Shaping a helical minibinder against a flagellar synthesis protein

The surface this binder covers is formed mostly by helices of a flagellar synthesis protein from Oxalobacteraceae, and it mixes nonpolar side chains with acidic and basic ones. Nothing here rests on binding measurements: every structure and every outcome is a computed prediction.

Target sequence: MDSHEVLSLYESVADITRQMLDAARVGNWEQLAELESRCSTQVAMIKDGEPSAAMTGVVRERKVKIIRKILEDDRQIRDITEPWMARLTTIMNNASNDRNAAQTNPTS

Starting binder, 72 residues: QEKAKELIKQLAKLIKKIKDPEERKEAFKMLIAFAALYAGEGWINFLYEKFEFTDDTLNKKKKKKKKKKKKQ

This is the structural model for those sequences.
Amino acid sequence: MDSHEVLSLYESVADITRQMLDAARVGNWEQLAELESRCSTQVAMIKDGEPSAAMTGVVRERKVKIIRKILEDDRQIRDITEPWMARLTTIMNNASNDRNAAQTNPTS
Amino acid sequence: QEKAKELIKQLAKLIKKIKDPEERKEAFKMLIAFAALYAGEGWINFLYEKFEFTDDTLNKKKKKKKKKKKKQ
Repeated sequence: MDSHEVLSLYESVADITRQMLDAARVGNWEQLAELESRCSTQVAMIKDGEPSAAMTGVVRERKVKIIRKILEDDRQIRDITEPWMARLTTIMNNASNDRNAAQTNPTS
Repeated sequence: QEKAKELIKQLAKLIKKIKDPEERKEAFKMLIAFAALYAGEGWINFLYEKFEFTDDTLNKKKKKKKKKKKKQ
């Protein structure tokens, strides 16, 4: 796989990651999961196709810029989703503990 | 990563106990999204390694900053 093909795959991941951020902002969880699956596929193609040798020059600098953009968008996605997961866990855990003594062993 | 995996397991157990079917369904949609994000930590970590590998200047700046601190 040549440098242009590799950069194209990185740009595709960057575009899909931005769409994931948009989905997270509006709470479209189903779309978020679908887009993440597409990102995973594209990165697998990069893992399989990108040469192990270090890149240099203009190609290296463009790759770094694309990767930085992907990681910045992913951080924003995590900033949106992690607080919700933490709050949901606390709320659901507290409600379960109050009512859950009989249900921890419903058949025993 | 281990925290996210354990959190997903805890949420799955709690969601099964939700009695309202519509609330349970919505909670499962959110869990699927978070499970997908957890599965994606592998490709995010791969990109983190690529970024650090291609940005040796940041690593050198970190080491220089430590040396300056020790000198003071």

Each round makes substitutions in the incumbent, the best design so far, and is judged against it. The starting binder has no reliably modelled position on the target.

Round 1. With p.Leu7Ile, p.Leu11Val and p.Lys17Arg in the binder's first helix, predicted binding is essentially unchanged. Ile7 only grazes target Met85, Val11 only grazes target Met92, and Arg17 lies near the like charge of target Arg99. Such glancing contacts probably offer little grip. The starting design remains the incumbent.

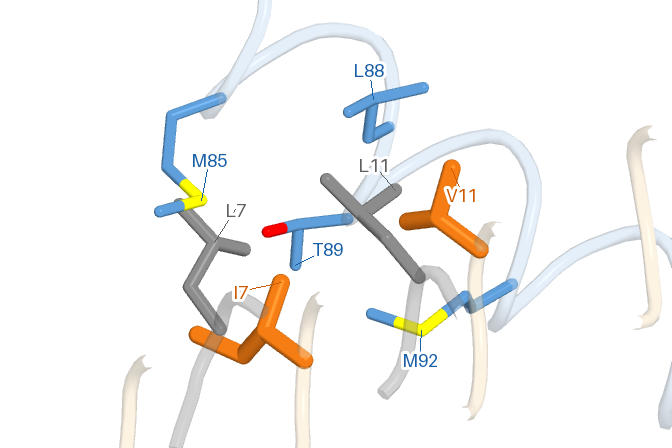
Substitutions p.Leu11Val and p.Leu7Ile near target Met85, Leu88 and Met92, with old side chains gray, new ones orange and target residues blue. Throughout, dashed lines are the polar contacts of just the one model drawn; some don't hold up in repeat predictions, and the text doesn't count them.

Round 2. The combination of p.Lys29Gln, p.Ala33Leu and p.Phe51Ala, in the second helix, is predicted to improve binding. Leu33 nestles among target Trp29, Leu32, Thr81, Trp84 and Met85, a largely nonpolar patch that leucine can reach into further than alanine. Gln29 hydrogen-bonds to target Glu30, while Ala51 brushes target Ile67 and Leu71. Burial of Leu33 is a plausible contributor, but its share is not isolated. All three are carried forward.

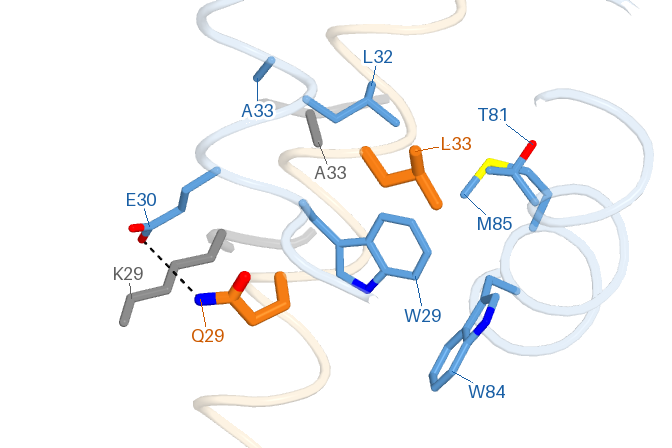
Substitutions p.Ala33Leu and p.Lys29Gln with target Trp29, Glu30, Leu32, Trp84 and Met85.

Round 3. Together, p.Gln29Met, p.Trp43Phe and p.Leu58Gln are predicted to weaken binding greatly. In the incumbent, Trp43 hydrogen-bonds to target Glu36 and rests against Cys39, Ser40 and Val43, and binder Leu58 touches target Arg68. Phenylalanine lacks tryptophan's ring NH, and methionine cannot replace Gln29's hydrogen bond to target Glu30. The variant has no dependable placement, and any of the changes could be responsible. It is discarded.

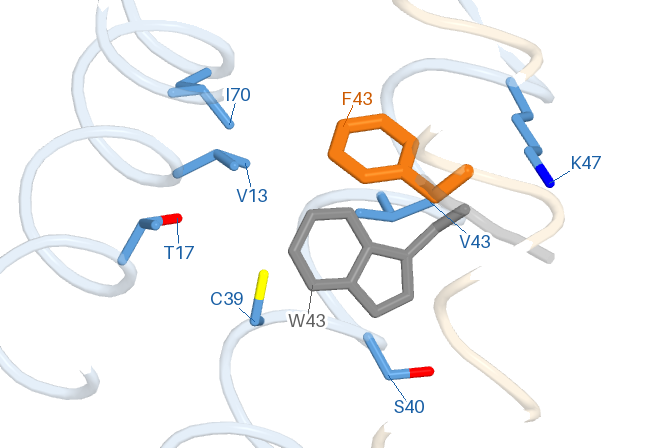
Substitution p.Trp43Phe with target Cys39, Ser40, Val43 and Ile70.

Round 4. Predicted binding is reduced by p.Gln29Phe, p.Phe46Ile and p.Tyr48Phe. Beforehand, Phe46 lies against target Val43, Ile46 and Lys47, and Tyr48 against target Leu71. The substitutions remove Gln29's amide, the ring at position 46 and Tyr48's hydroxyl. With the binder no longer convincingly docked, these losses cannot be told apart, and the incumbent stays.

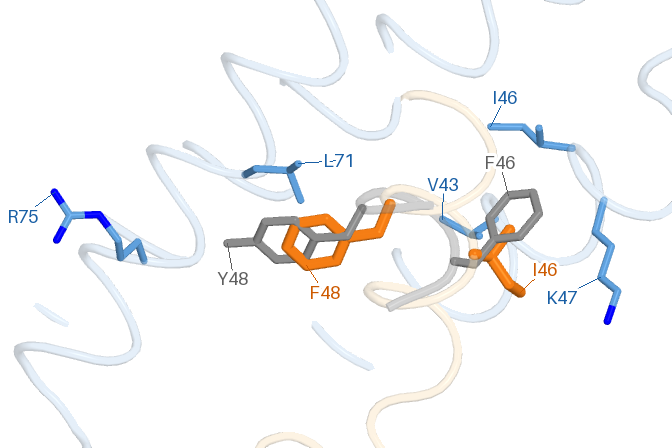
Substitutions p.Phe46Ile and p.Tyr48Phe with target Val43, Ile46, Lys47 and Leu71.

Round 5. On its own, p.Trp43Ile is predicted to impair binding severely. Isoleucine keeps the position hydrophobic, but it offers neither a broad ring for target Cys39, Ser40 and Val43 nor a hydrogen-bond donor for Glu36. The binder's placement becomes uncertain, suggesting that hydrophobicity alone is insufficient here. Trp43 is retained.

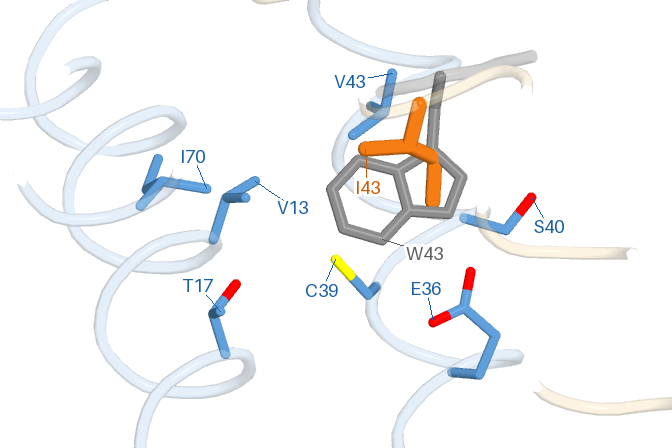
Substitution p.Trp43Ile with target Glu36, Cys39, Ser40 and Val43.

Round 6. The set p.Glu26Lys, p.Gln29Lys, p.Ala39Lys and p.Trp43Thr is predicted to weaken binding sharply. Reversing the charge of Glu26 removes its salt bridge to target Arg87. Gln29 and Trp43, both hydrogen-bonded to the target, are also replaced, and a long lysine appears where Ala39 merely skims target Glu36. No trustworthy complex emerges to apportion the damage, and none of these is kept.

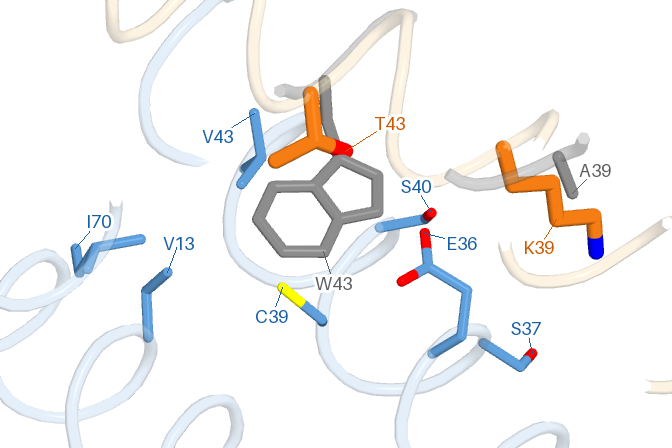
Substitutions p.Trp43Thr and p.Ala39Lys with target Glu36, Ser37, Cys39 and Ser40.

Round 7. With p.Leu47Phe, predicted binding is reduced. Leu47 sits against target Ile70, and phenylalanine leaves the docking in doubt. Both side chains are nonpolar, so the likely difficulty is shape: a rigid, wider ring may not fit where leucine does. Leu47 stays.

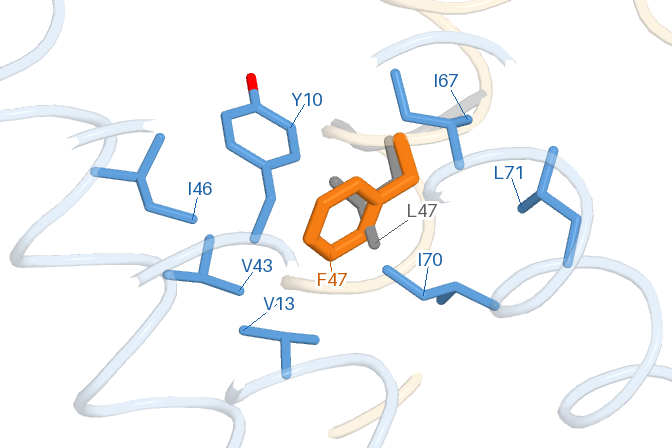
Substitution p.Leu47Phe with target Tyr10, Ile67, Ile70 and Leu71.

Round 8. The single substitution p.Trp43Thr is predicted to impair binding heavily. Threonine can donate a hydrogen bond, but it is probably too short to reach target Glu36 or cover the neighboring surface as tryptophan does. The variant finds no settled position and is dropped. This change alone could therefore account for the outcome of round 6, leaving the effect of those lysines unknown.

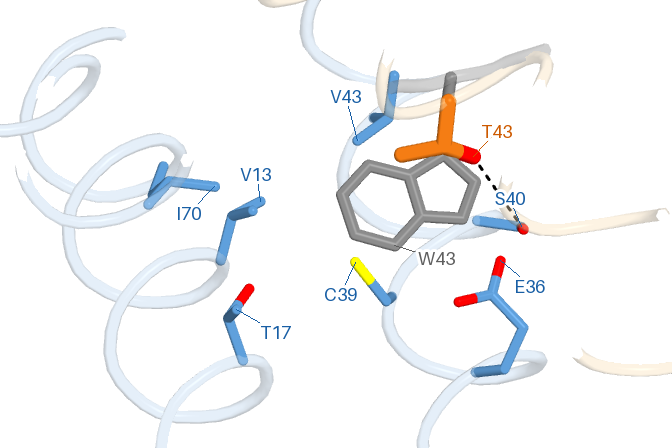
Substitution p.Trp43Thr with target Glu36, Cys39, Ser40 and Val43.

Round 9. Introducing p.Met30Leu is predicted to strengthen binding greatly. Met30 contacts target Trp84, Arg87, Leu88 and Ile91; Leu30 keeps all but Ile91 and adds Trp29 and Met85. Elsewhere, binder Glu23 and Glu26 now meet target Ile91 and binder Ile18 meets target Ala95, although Gln29 loses its hydrogen bond. The more compact, less flexible leucine seems to seat this end of the helix better. This design becomes the incumbent.

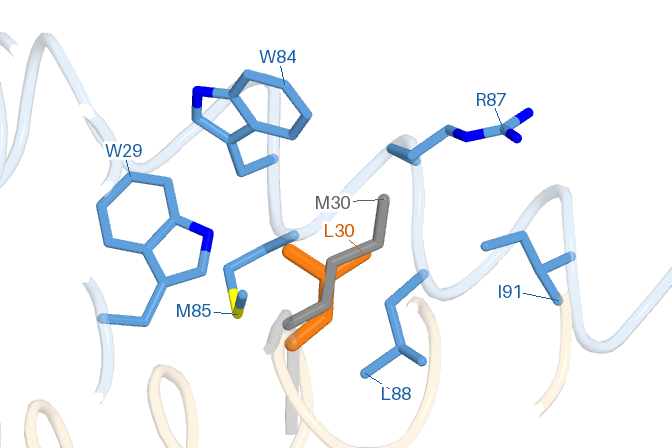
Substitution p.Met30Leu with target Trp29, Trp84, Met85, Arg87, Leu88 and Ile91.

Round 10. After p.Thr54Asp, predicted binding is about the same. Aspartate preserves threonine's contacts with target Arg60 and Val64 and adds a salt bridge to Arg60. Binder Gln29 regains its hydrogen bond, while Ile18 leaves target Ala95. A salt bridge at the interface's edge may barely repay the cost of shedding water. Thr54 is kept.

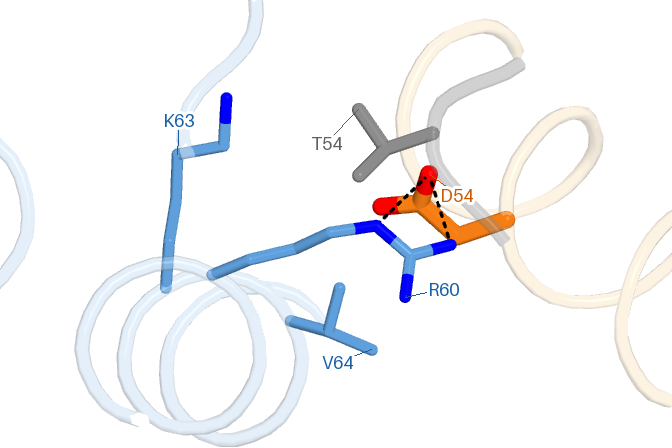
Substitution p.Thr54Asp with target Arg60, Lys63 and Val64.

Round 11. Combined, p.Leu30Val, p.Ala36Lys and p.Leu47Ala are predicted to impair binding strongly. They shorten Leu30, which fills the patch around target Trp84, and Leu47, which now touches target Tyr10 and Ile70. They also put a bulky charge where binder Ala36 meets target Ala33. Cavities or crowding could each explain why no credible complex forms. The incumbent stands.

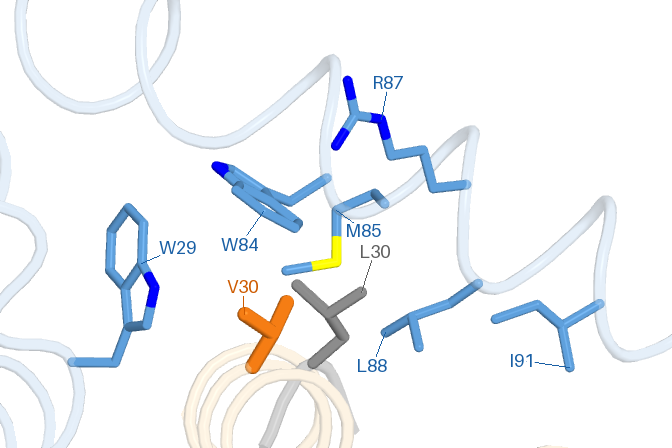
Substitution p.Leu30Val with target Trp29, Trp84, Met85 and Leu88.

Round 12. Predicted binding is greatly reduced by p.Leu33Phe. Leu33 fits among target Trp29, Leu32, Thr81 and Met85, whereas the phenylalanine variant cannot be placed with confidence. The pocket appears to have room for leucine but not for an aromatic ring, so Leu33 remains.

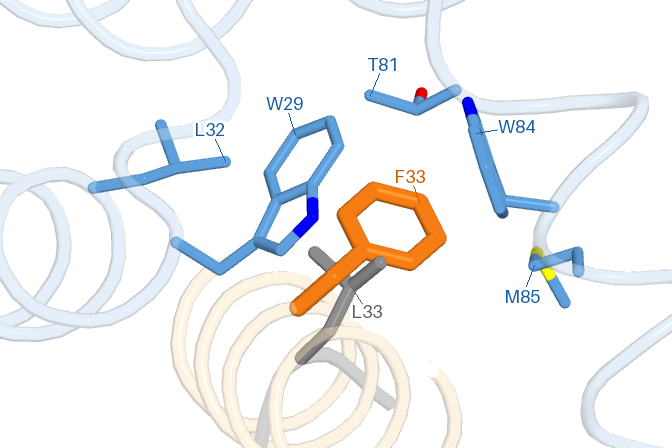
Substitution p.Leu33Phe with target Trp29, Leu32, Thr81, Trp84 and Met85.

Round 13. With p.Leu58Ala, predicted binding is effectively unchanged. By now Leu58 only brushes target Arg60, and alanine makes no lasting contact. Binder Thr54 loses its contact with that arginine, while Gln29 again bonds to target Glu30. Position 58 seems to contribute little, and the substitution is not adopted.

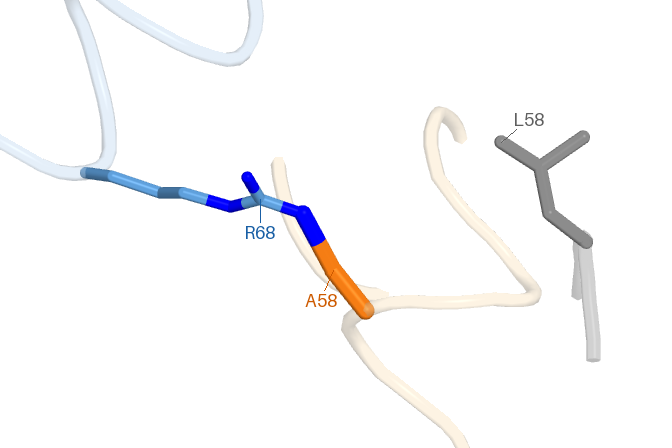
Substitution p.Leu58Ala near target Arg68, with the old binder laid onto the new pose.

Round 14. The group p.Phe34Lys, p.Gly40Gln, p.Phe46Trp and p.Lys50Glu is predicted to improve binding. Lys34 keeps phenylalanine's contact with target Met85 and adds Leu88, presumably through its hydrocarbon stem. Gln40 retains glycine's backbone hydrogen bond to target Glu36, while also touching Met20 and hydrogen-bonding to Asp74. Trp46 covers the same residues as Phe46. Binder Lys50 pairs with target Glu50 but sits near target Lys63; the new glutamate reverses this, pairing with Lys63 beside the like-charged target Glu50. Binder Leu37 and Leu47 also gain contacts with target Thr81 and Ile67, respectively. No single substitution can claim the gain, and all four enter the incumbent.

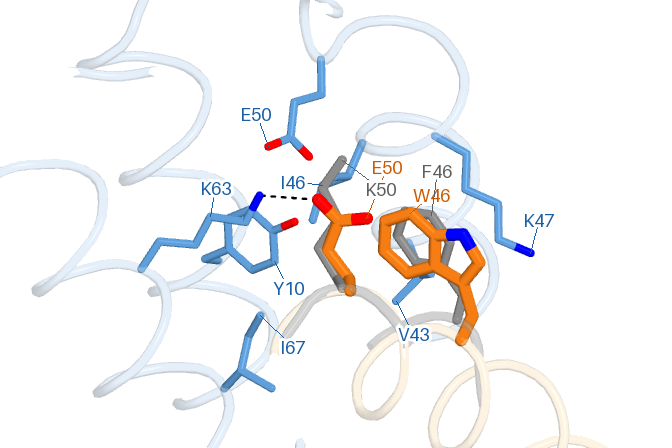
Substitutions p.Lys50Glu and p.Phe46Trp with target Val43, Ile46, Lys47, Glu50, Lys63 and Ile67.

Round 15. Making p.Leu14Glu leaves predicted binding much as it was. Glutamate maintains leucine's contact with target Met92 and forms a salt bridge to Arg99, but binder Glu23 and Leu37 part from target Ile91 and Thr81, respectively. These shifts may offset each other. Leu14 stays.

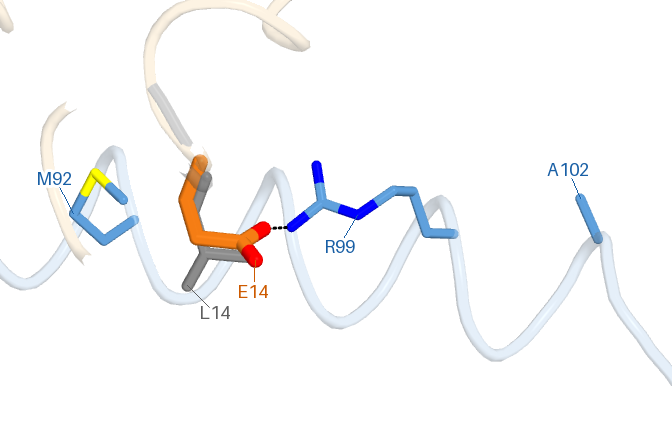
Substitution p.Leu14Glu with target Met92, Arg99 and Ala102.

Round 16. Jointly, p.Leu33Tyr, p.Lys34Glu, p.Ala39Val and p.Leu47Ile are predicted to weaken binding drastically. Tyrosine brings a ring to the pocket by target Trp29 that disfavored phenylalanine, and glutamate shortens the stem lying on target Met85 and Leu88. Valine and isoleucine, less suited to helices, replace Ala39 near target Glu36 and Leu47 against target Tyr10, Ile67 and Ile70. Crowding at position 33 is a reasonable suspect, but the variant has no reliable pose to confirm it and is set aside.

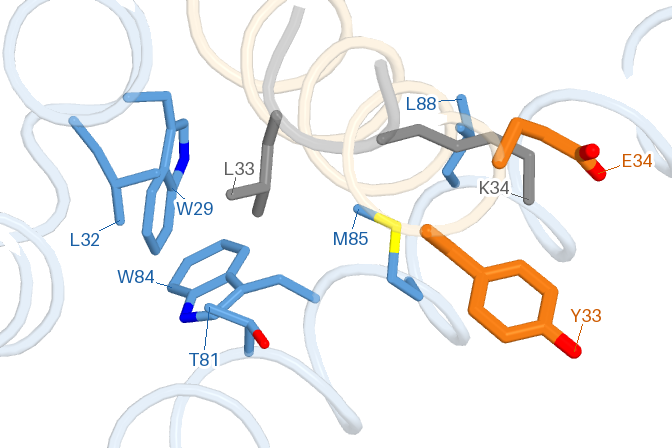
Substitutions p.Leu33Tyr and p.Lys34Glu with target Trp29, Leu32, Met85 and Leu88, the variant laid onto the earlier design's pose.

The best design overall comes from round 14 and also carries the substitutions of rounds 2 and 9. It has a confidently modelled interface and is predicted to bind far better than the start.

Final binder: QEKAKELIKQLAKLIKKIKDPEERKEAFQLLILKAALYAQEGWINWLYEEAEFTDDTLNKKKKKKKKKKKKQ

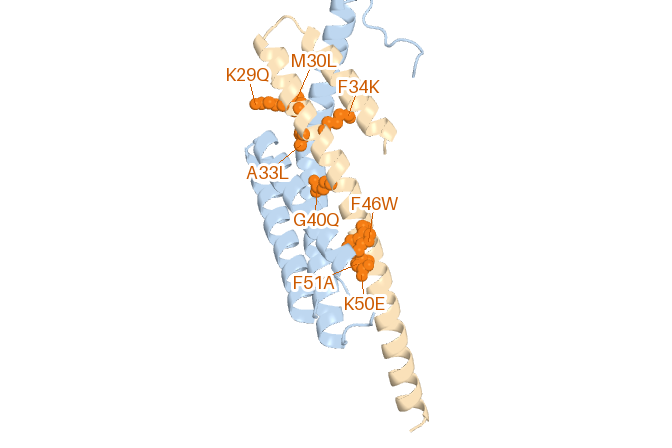
The final complex, with the target pale blue, the binder pale orange and side chains that differ from the start as orange spheres.

For this target, the predictions favor a long helix anchored by well-fitted nonpolar side chains. They favor leucine at binder positions 30 and 33, in the patch around target Trp29 and Met85, and at 47, against target Ile70. At binder position 43 they favor tryptophan, which combines a broad ring with a hydrogen bond to target Glu36. Binder Lys34, Gln40, Trp46 and Glu50 are supported only as a group, as are Gln29 and Ala51 alongside Leu33. The changes to avoid are aromatic rings at binder positions 33 and 47 and smaller residues at 43. Added salt bridges from binder positions 14 and 54 bring no clear predicted gain, so the fit of the central side chains deserves attention first.